The target is a DUF3168 domain-containing protein from Actinomycetes: MPVLAAWPPAARIVGAVVDDVGTVVGETGTDLLVLLQGGQRVIRVRRIGGTDDRVTDIARIDVRVYAVDLSNAEVGSESVRQCLLSGPVATAHGVLDRAETEVGPQEVPSPDPENYRVVSATYRVSVRRR

The starting antibody Fv, numbered sequentially along each chain, is: VH: EVQLVESGAEVKKPGSSVKVSCKASGGTFRDLRISWVRQAPGQGLEWMGRINIRFRITRYAQKFQGRVTITADESTSTAYMELSSLRSEDTAVYYCARTEFIDFVYVLAYWGQGTTVTVSS VL: QSALTQPASVSGSLGQSVTISCTGTSSDVGFYAFVSWYQQHPGKAPNLMIYDTNRASGVSNRFSGSKSGNTASLTISGLQAEDEADYYCSSYGNNDNTVFGGGTKLTVL

Co-folded model of the target and the binder:
């Protein structure tokens, strides 16, 4: 029985679209505060679910923007949203065919609120096999 | 295949400016990121800056901040690097390179042939 | 200016293996979890060889990348004459800027 090719990795595609908004990471590690204190935003992109219609992978993607102050995190999260909504984008990991905002940017609890703030948004992201 | 073709060699006087072009073919131009890297004779590689064309985001190495301007023209699929207030130490080969973000790594995946800029009186 | 330190030169005999190191400095380093490697022959533009521990498309399996702590390494096995070139490592610097190491000249004996 032939095996269909996997869809391109949606979380990696999203990361490649937004990588100039801040430092994109797969997970936040013990060096998070060092990165933030350098004045950078950190962006964590993680798939949290999704479905398919056998042709299109429809991923639910959580995008979290970390910054020392809330205003910078909010600006970053809105920039992420506008990058993703700008239409189809080709990346080295594949094509972002479409994105829709599921939950718009909102502050979420920080694990370390004295040192940084976190703004989260959720997107439905469509990716096709190529 | 992706190709980057740069403009021809230039000879410039100190205090003037140079603008090097980098014409891209293959792929969708507005989805590209283009970096500029120079190499003085007998020296190593020196990253100057990058442009994200779709979102018009530029980043410059601190050494060149204030002297370098990186731009792109989507209608001609061409990126540009302009370096002002030239000095003799700016004599170098200037490369453009297609920058990609793969598995959390920025890479300069495809390079132009290089443009020699000579600054002499 | 470089936050990445490479040896100026390395040498090896045909058929042997050679390793080129790339070490970040702790006081000036950005996030060095991921390092890429470029090969440059005289008069030519650099070519991407390795990103992190993965070979770029078309690169021989004689080239491999590894990392440990603050050091990335490029290993070339089965050394051939055409491997004689300059090799550069690259990574993030401060403020998300790309940085290059100083370069290593490989001589094949």
């Amino acid at each position: 029985m032939p095996v269909l090719a996997a869809w391109p990795p949606a979380a990696r595609i999203v990361g490649a679209v937004v990588d100039d908004v801040g430092t994109v990471v797969g997970e936040t590690g013990t060096d998070l505060l060092v990165l933030l204190q350098g004045g950078q935003r950190v962006i964590r992109v993680r798939r949290i679910g999704g479905t398919d219609d056998r042709v299109t992978d429809i991923a639910r993607i959580d995008v979290r923007v970390y910054a020392v102050d809330l205003s910078n995190a909010e600006v970053g999260s809105e920039s992420v949203r506008q990058c993703l909504l700008s239409g189809p984008v080709a990346t080295a990991h594949g094509v972002l065919d479409r994105a829709e905002t599921e939950v718009g940017p909102q502050e979420v609890p920080s694990p370390d609120p004295e040192n940084y703030r976190v703004v989260s948004a959720t997107y439905r992201v469509s990716v096709r096999r190529r | 295949e992706v190709q980057l073709v740069e403009s021809g060699a230039e000879v410039k006087k100190p205090g003037s400016s140079v603008k090097v072009s980098c014409k891209a073919s293959g792929g969708t131009f507005r989805d590209l990121r283009i970096s500029w890297v120079r190499q003085a004779p007998g020296q190593g590689l020196e990253w100057m800056g990058r442009i994200n064309i779709r979102f018009r985001i530029t980043r410059y190495a601190q050494k060149f901040q204030g002297r370098v301007t990186i731009t792109a023209d989507e209608s001609t699929s061409t990126a540009y690097m302009e370096l002002s207030s030239l000095r003799s130490e700016d004599t170098a080969v200037y490369y453009c390179a297609r920058t990609e973000f793969i598995d959390f790594v920025y890479v300069l995946a495809y390079w132009g042939q290089g443009t020699t800029v000579t600054v002499s009186s | 200016q470089s936050a990445l330190t490479q040896p100026a030169s390395v040498s090896g005999s045909l058929g042997q293996s050679v390793t080129i190191s790339c070490t970040g400095t702790s006081s000036d380093v950005g996030f060095y979890a991921f390092v890429s490697w470029y090969q440059q022959h005289p008069g030519k533009a650099p070519n991407l060889m390795i990103y992190d521990t993965n070979r770029a498309s078309g690169v021989s399996n004689r080239f491999s990348g590894s990392k440990s702590g603050n050091t990335a390494s490029l290993t070339i096995s089965g050394l051939q004459a055409e491997d004689e070139a300059d090799y550069y490592c690259s990574s993030y610097g401060n403020n998300d800027n790309t940085v290059f190491g100083g370069g290593t000249k490989l001589t094949v004996l």

Every structure and every effect on binding described here comes from computation, not experiment.

What does heavy-chain I57K do, given that the isoleucine rests against target D20? It is predicted to diminish binding, so the starting design stays. The mutant has no reliable pose, and contacts cannot explain why a lysine fails to benefit from the nearby acid.

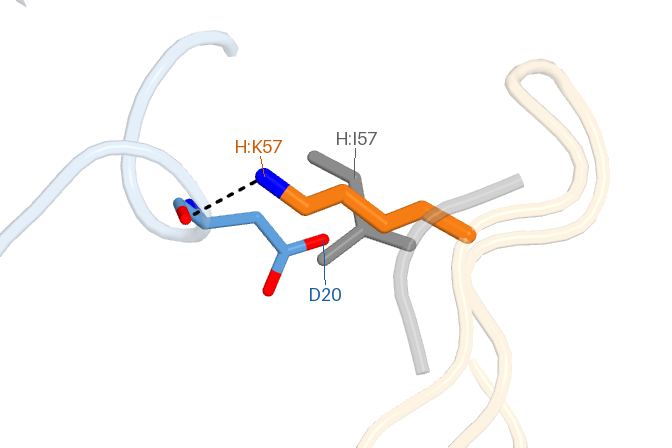
Heavy-chain I57K beside target D20, with the old side chain gray, the new one orange and the target blue. Dashes in these pictures mark polar contacts in a single prediction; the description keeps to bonds found in a majority of the models.

Heavy-chain D103 forms a salt bridge with target R12, and its backbone hydrogen-bonds to target H93. How does D103S fare? The calculation disfavors it. No trustworthy pose emerges, but a neutral serine cannot make the salt bridge, which is a plausible cause.

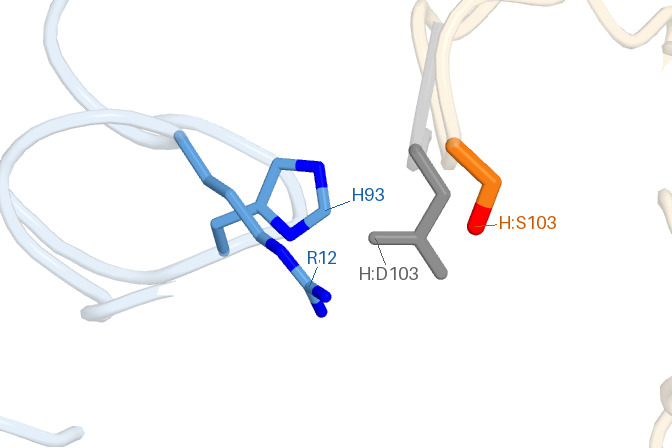
Heavy-chain D103S with target R12 and H93.

Light-chain Y92 makes no lasting contact with the target. What follows from Y92R? A large predicted gain makes this the best design so far. The arginine hydrogen-bonds to the backbone of target V24, and light-chain D96 settles against target T23. Its long, flexible side chain probably brings a hydrogen-bond donor within reach of this target loop.

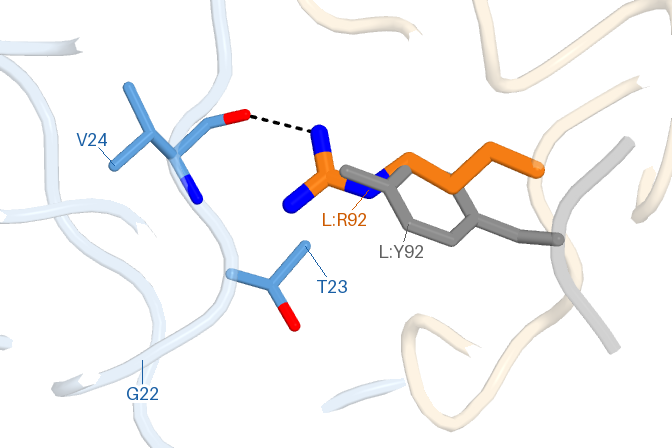
Light-chain Y92R with target G22, T23 and V24.

With light-chain R92 carried forward, what happens when heavy-chain F101E replaces a ring lying against target G15, A16, D19 and V24? The result is a large predicted loss. The glutamate forms a salt bridge with target R12 but sits near the negative target D19. Heavy-chain R59 gains a hydrogen bond to target Q40, while heavy-chain D31 lets go of target V89 and A90. Lost packing and charge repulsion likely outweigh the new bonds.

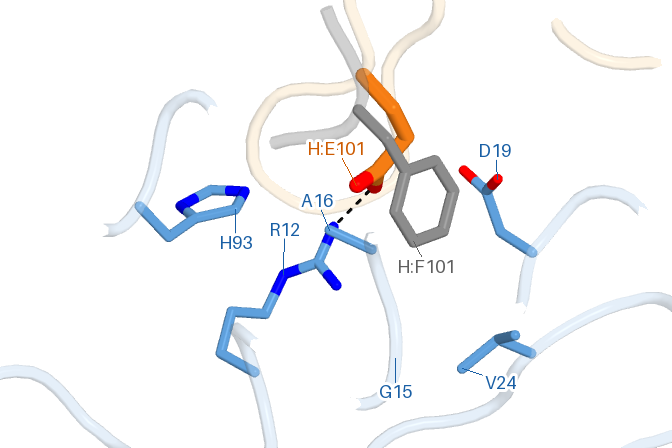
Heavy-chain F101E with target R12, G15, A16, D19, V24 and H93.

How does heavy-chain F101L, which offers those same four target residues a nonaromatic hydrophobic group, compare with the best design so far? It is strongly disfavored by the calculation. Leucine touches only target D19. Heavy-chain R59 loses its salt bridge to target D20, and hydrogen bonds from heavy-chain Y106 to target D19 and from light-chain R92 to target V24 disappear. Hydrophobicity alone seems insufficient without the broad ring.

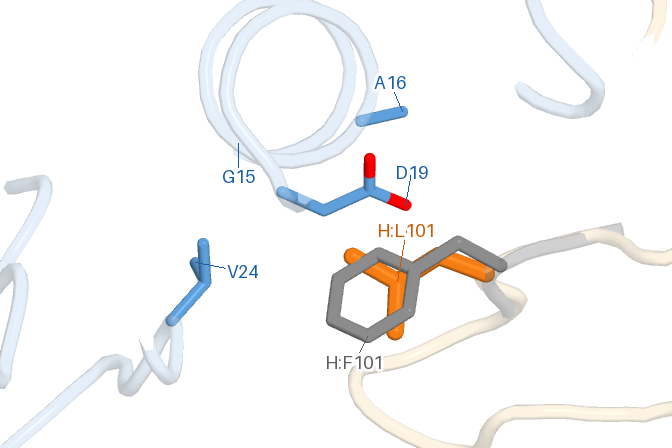
Heavy-chain F101L with target G15, A16, D19 and V24.

Light-chain N94 only grazes target T23, L35 and Q40. What is the effect of N94T? Predicted binding is about the same, and the change is not kept. The backbones of light-chain T94 and N95 hydrogen-bond to target Q40, but bonds at this margin apparently add little.

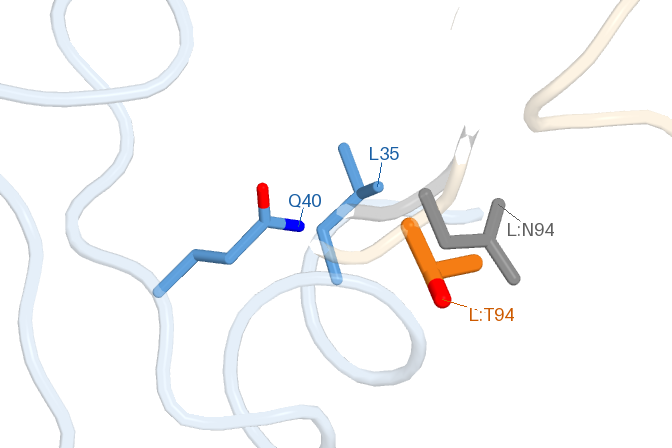
Light-chain N94T with target L35 and Q40.

Heavy-chain F104 covers target R12, V24, V25 and G26, heavy-chain Y106 packs against and hydrogen-bonds to target D19, and light-chain N94 makes only glancing contact. What comes of heavy-chain F104G + heavy-chain Y106D + light-chain N94D? The combination is predicted to diminish binding sharply. It yields no dependable pose. Removing two aromatic side chains and adding acid near target D19 could both be costly, though no single change can be blamed.

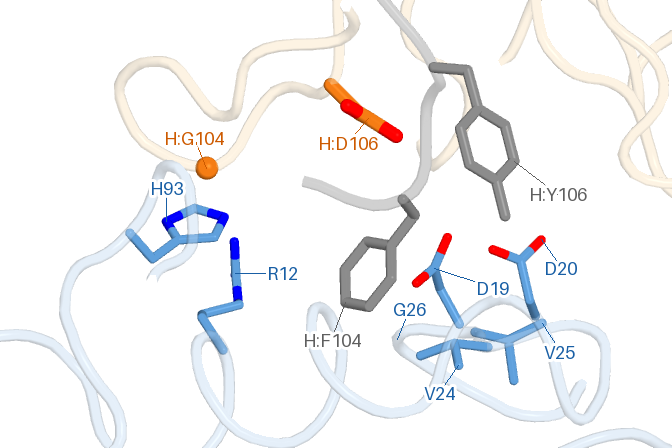
Heavy-chain F104G + Y106D laid onto the earlier design's pose, with target R12, D19, D20, V24, V25, G26 and H93.

Heavy-chain N52 both hydrogen-bonds to and packs against target D20. How does the shorter side chain of N52S do? It brings a predicted loss. Serine keeps the hydrogen bond but not the packing, and heavy-chain R59 loses its salt bridge to the same aspartate. The size of asparagine probably matters alongside its polarity.

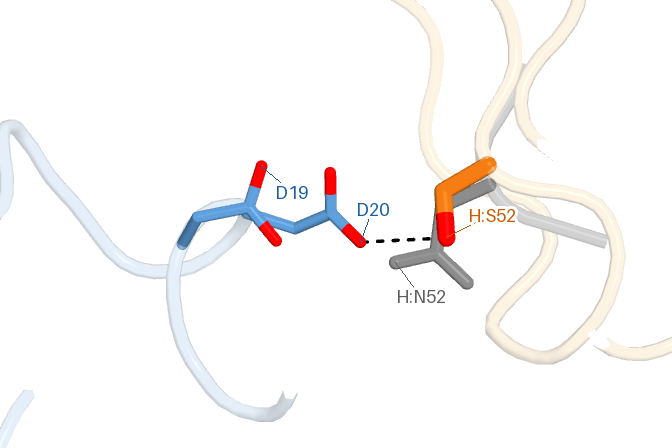
Heavy-chain N52S with target D19 and D20.

Heavy-chain R33 forms salt bridges with target D19 and D20 and hydrogen-bonds to the backbone of target A16. Where does R33K rank? It is favored by the calculation and becomes the best design so far. Lysine keeps the links to target A16 and D19 but gives up D20. The contacts do not explain the gain, though a slimmer cation may fit more easily among its neighbors.

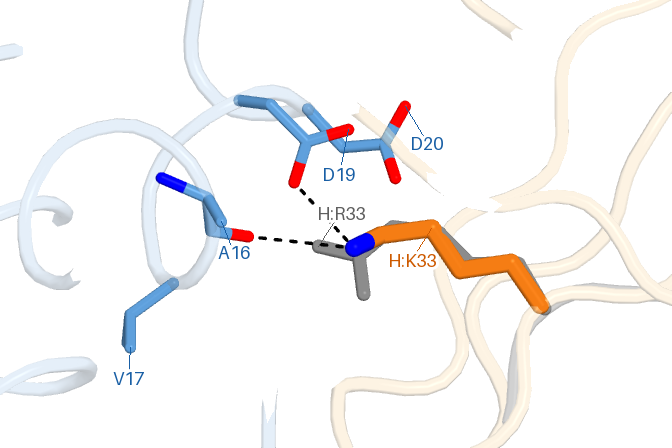
Heavy-chain R33K with target A16, V17, D19 and D20.

With heavy-chain K33 in place, what does light-chain R92V do at a position that hydrogen-bonds to the backbone of target V24? It is predicted to diminish binding. Valine makes no persistent contact, while light-chain D96 leaves target T23 and lies near the like charge of target D20. This suggests that the arginine both grips the target loop and helps position its own.

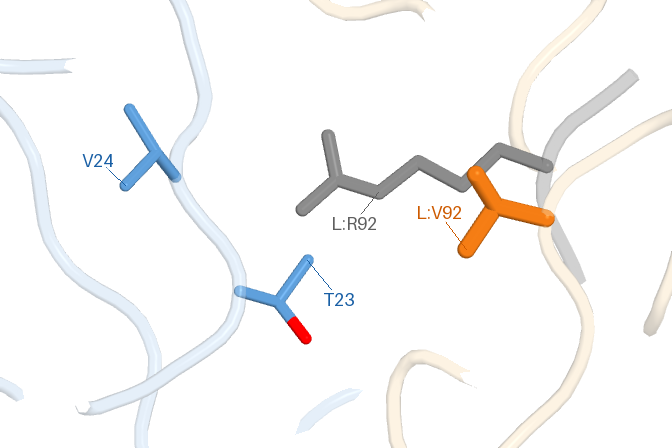
Light-chain R92V with target T23 and V24.

What if heavy-chain N52D swaps the amide that touches and hydrogen-bonds to target D20 for an acid of similar shape? The predicted loss is large. The new aspartate sits close to target D19 and D20, and light-chain D96 stops packing against target T23. Heavy-chain K33 gains a salt bridge to target D20, but trading a hydrogen-bond donor for a repelling charge probably dominates.

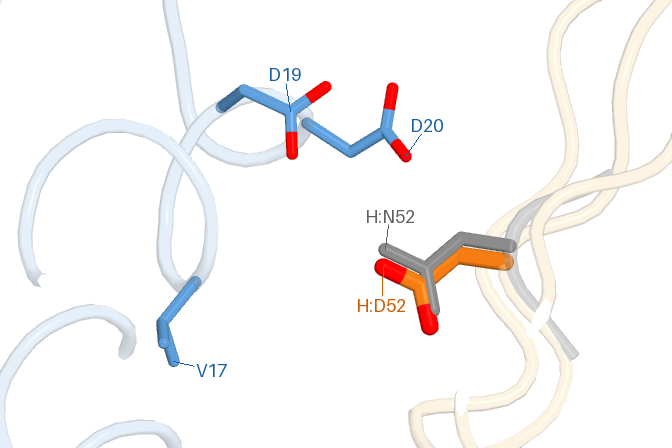
Heavy-chain N52D with target V17, D19 and D20.

How does heavy-chain L32Y + heavy-chain A109D + light-chain F34G fare, when none of the old residues steadily touches the target? It is predicted to boost binding, and all three changes join the best design so far. The new residues make no steady contact either, but light-chain V29 now meets target L35 and light-chain N95 hydrogen-bonds to target Q40. The antibody loops may have shifted, an effect that cannot be assigned to any one change.

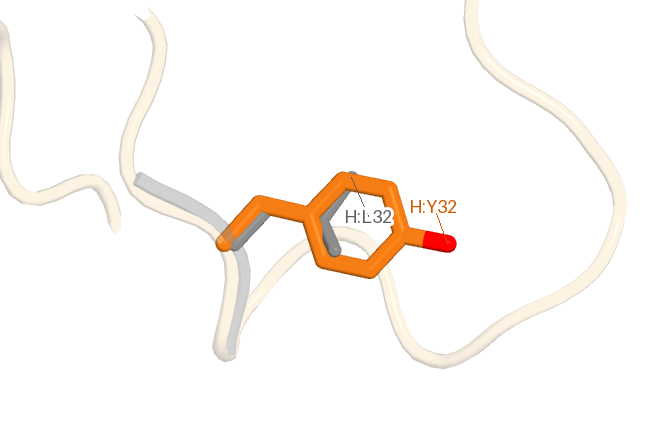
Heavy-chain L32Y, with no target residue close enough to be drawn.

In this design, heavy-chain F101 still lies against target G15, A16, D19 and V24. What does adding a hydroxyl through F101Y do? The calculation disfavors it. Tyrosine keeps all of these but G15. Heavy-chain D31 and E100 lose their packing with target V89 and A92, respectively, heavy-chain R59 loses its salt bridge, and light-chain D96 approaches the like-charged target D20. The site seems to fit an unsubstituted ring closely.

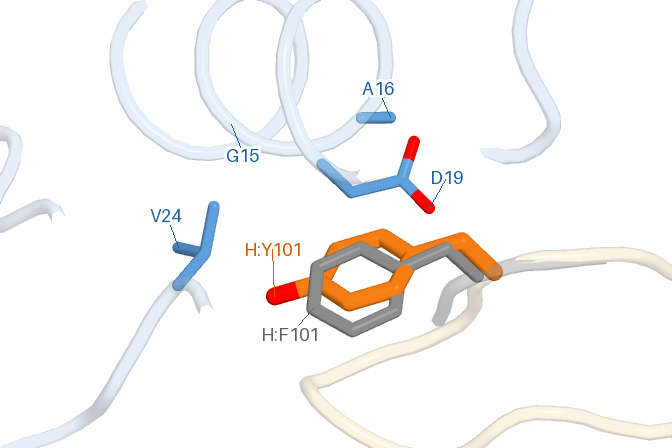
Heavy-chain F101Y with target G15, A16, D19 and V24.

Heavy-chain D31 rests on target V89 and A90 and hydrogen-bonds to the A90 backbone, heavy-chain F55 contacts target V17 and C83, and light-chain Y32 has no regular partner on the target. What results from heavy-chain D31N + heavy-chain F55N + light-chain Y32G? The mutant shows a predicted loss. Heavy-chain N31 merely brushes the same residues, heavy-chain N55 retains only target C83, and light-chain G32 stays out of contact. Either weakened heavy-chain contact could be responsible, as could a more flexible light-chain loop.

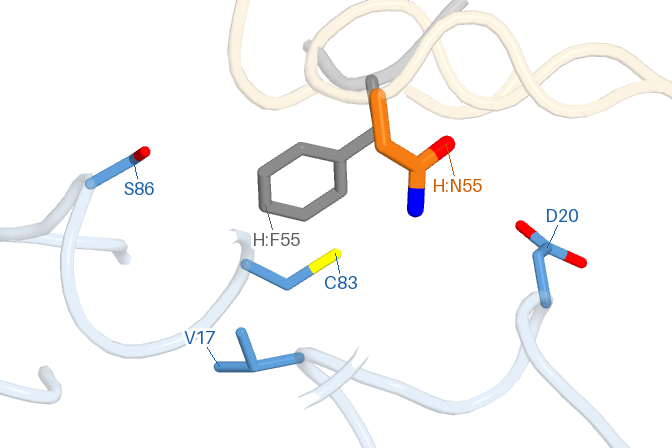
Heavy-chain F55N with target V17, D20, C83 and S86.

Light-chain D96 touches and hydrogen-bonds to target T23. Does removing its charge with D96N matter? Predicted binding is essentially unchanged, so the aspartate stays. Asparagine hydrogen-bonds to the backbone of target D19 instead, apparently an even trade.

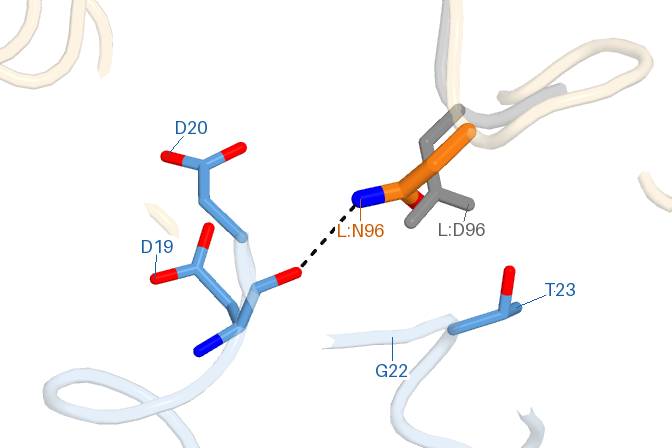
Light-chain D96N with target D19, D20, G22 and T23.

What about heavy-chain D31L, where the aspartate lies against the nonpolar target V89 and A90 and bonds to the A90 backbone? The calculation strongly disfavors it. Leucine finds no stable contact, heavy-chain E100 leaves target A92, and light-chain N95 loses its bond to target Q40. The backbone hydrogen bond, which a leucine side chain cannot make, probably anchors the antibody to this strand.

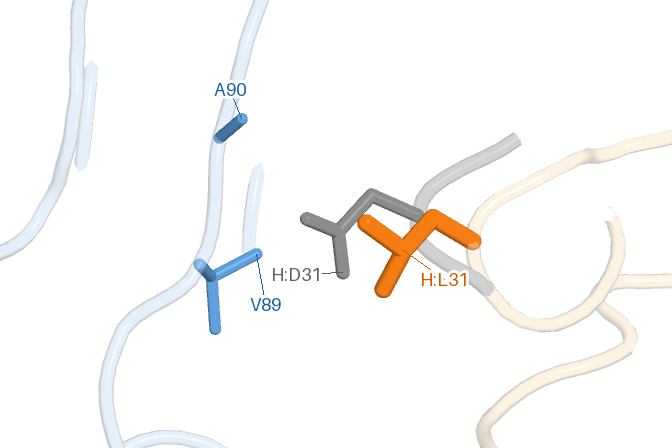
Heavy-chain D31L with target V89 and A90.

Heavy-chain R54 hydrogen-bonds to the backbones of target S86 and P88 and leans on target V89, while light-chain V29 and N94 both touch target L35. How does heavy-chain R54K + light-chain V29T + light-chain N94Q compare? It is predicted to diminish binding. Lysine keeps target P88 and V89 but loses S86, threonine packs against target V34 and L35, and glutamine only skims target V34, G38 and Q40. The missing backbone bond may contribute, but the changes are not tested separately.

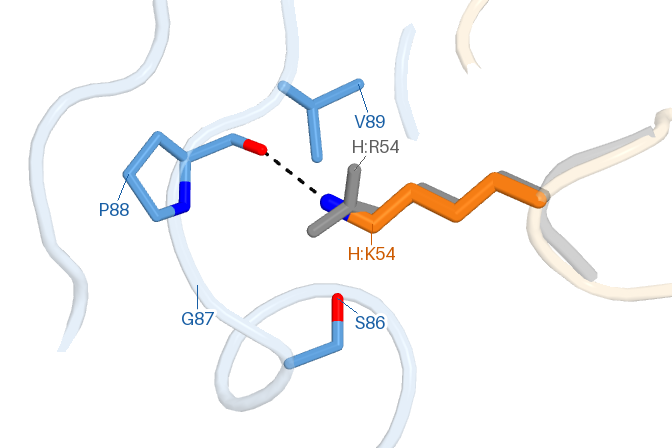
Heavy-chain R54K with target S86, G87, P88 and V89.

The best design overall carries heavy-chain L32Y + R33K + A109D and light-chain F34G + Y92R. It shows a large predicted gain over the start, and its interface is modelled with confidence.

Its sequence is: VH: EVQLVESGAEVKKPGSSVKVSCKASGGTFRDYKISWVRQAPGQGLEWMGRINIRFRITRYAQKFQGRVTITADESTSTAYMELSSLRSEDTAVYYCARTEFIDFVYVLDYWGQGTTVTVSS VL: QSALTQPASVSGSLGQSVTISCTGTSSDVGFYAGVSWYQQHPGKAPNLMIYDTNRASGVSNRFSGSKSGNTASLTISGLQAEDEADYYCSSRGNNDNTVFGGGTKLTVL

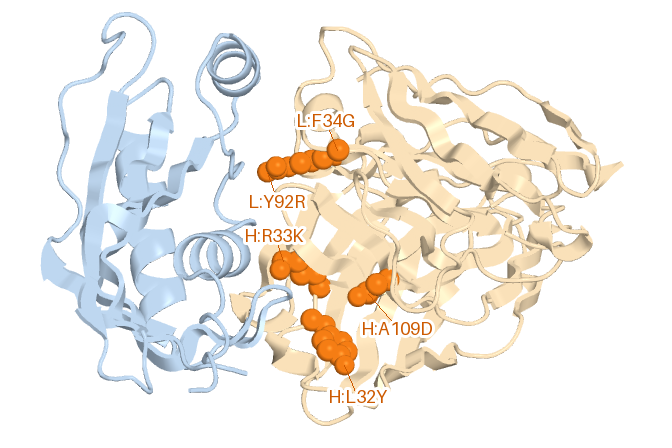
The whole final complex, with the target pale blue, the antibody pale orange and side chains that differ from the start as orange spheres.

For this target, the predictions favor surrounding its acidic D19 and D20 with cations and hydrogen-bond donors: heavy-chain K33, R50, R59, N52 and Y106. They favor phenylalanine at heavy-chain 101, spanning target G15, A16, D19 and V24, and a long donor such as arginine at light-chain 92 to reach the target V24 backbone. Aspartate is preferred at heavy-chain 31, for the target A90 backbone, and at heavy-chain 103, opposite target R12. Heavy-chain R54, F55, F104 and Y106 also appear worth keeping, although they are changed only in combinations. Light-chain 94 and 96 each tolerate a small neutral polar replacement, and residues outside the contact surface can help indirectly.

The predictions argue against acids facing target D19 and D20, leucine or tyrosine at heavy-chain 101, and nonpolar replacements for side chains that bond to the target backbone. Nor do they reward positive charge everywhere near the acidic pair: at heavy-chain 57, isoleucine is favored over lysine.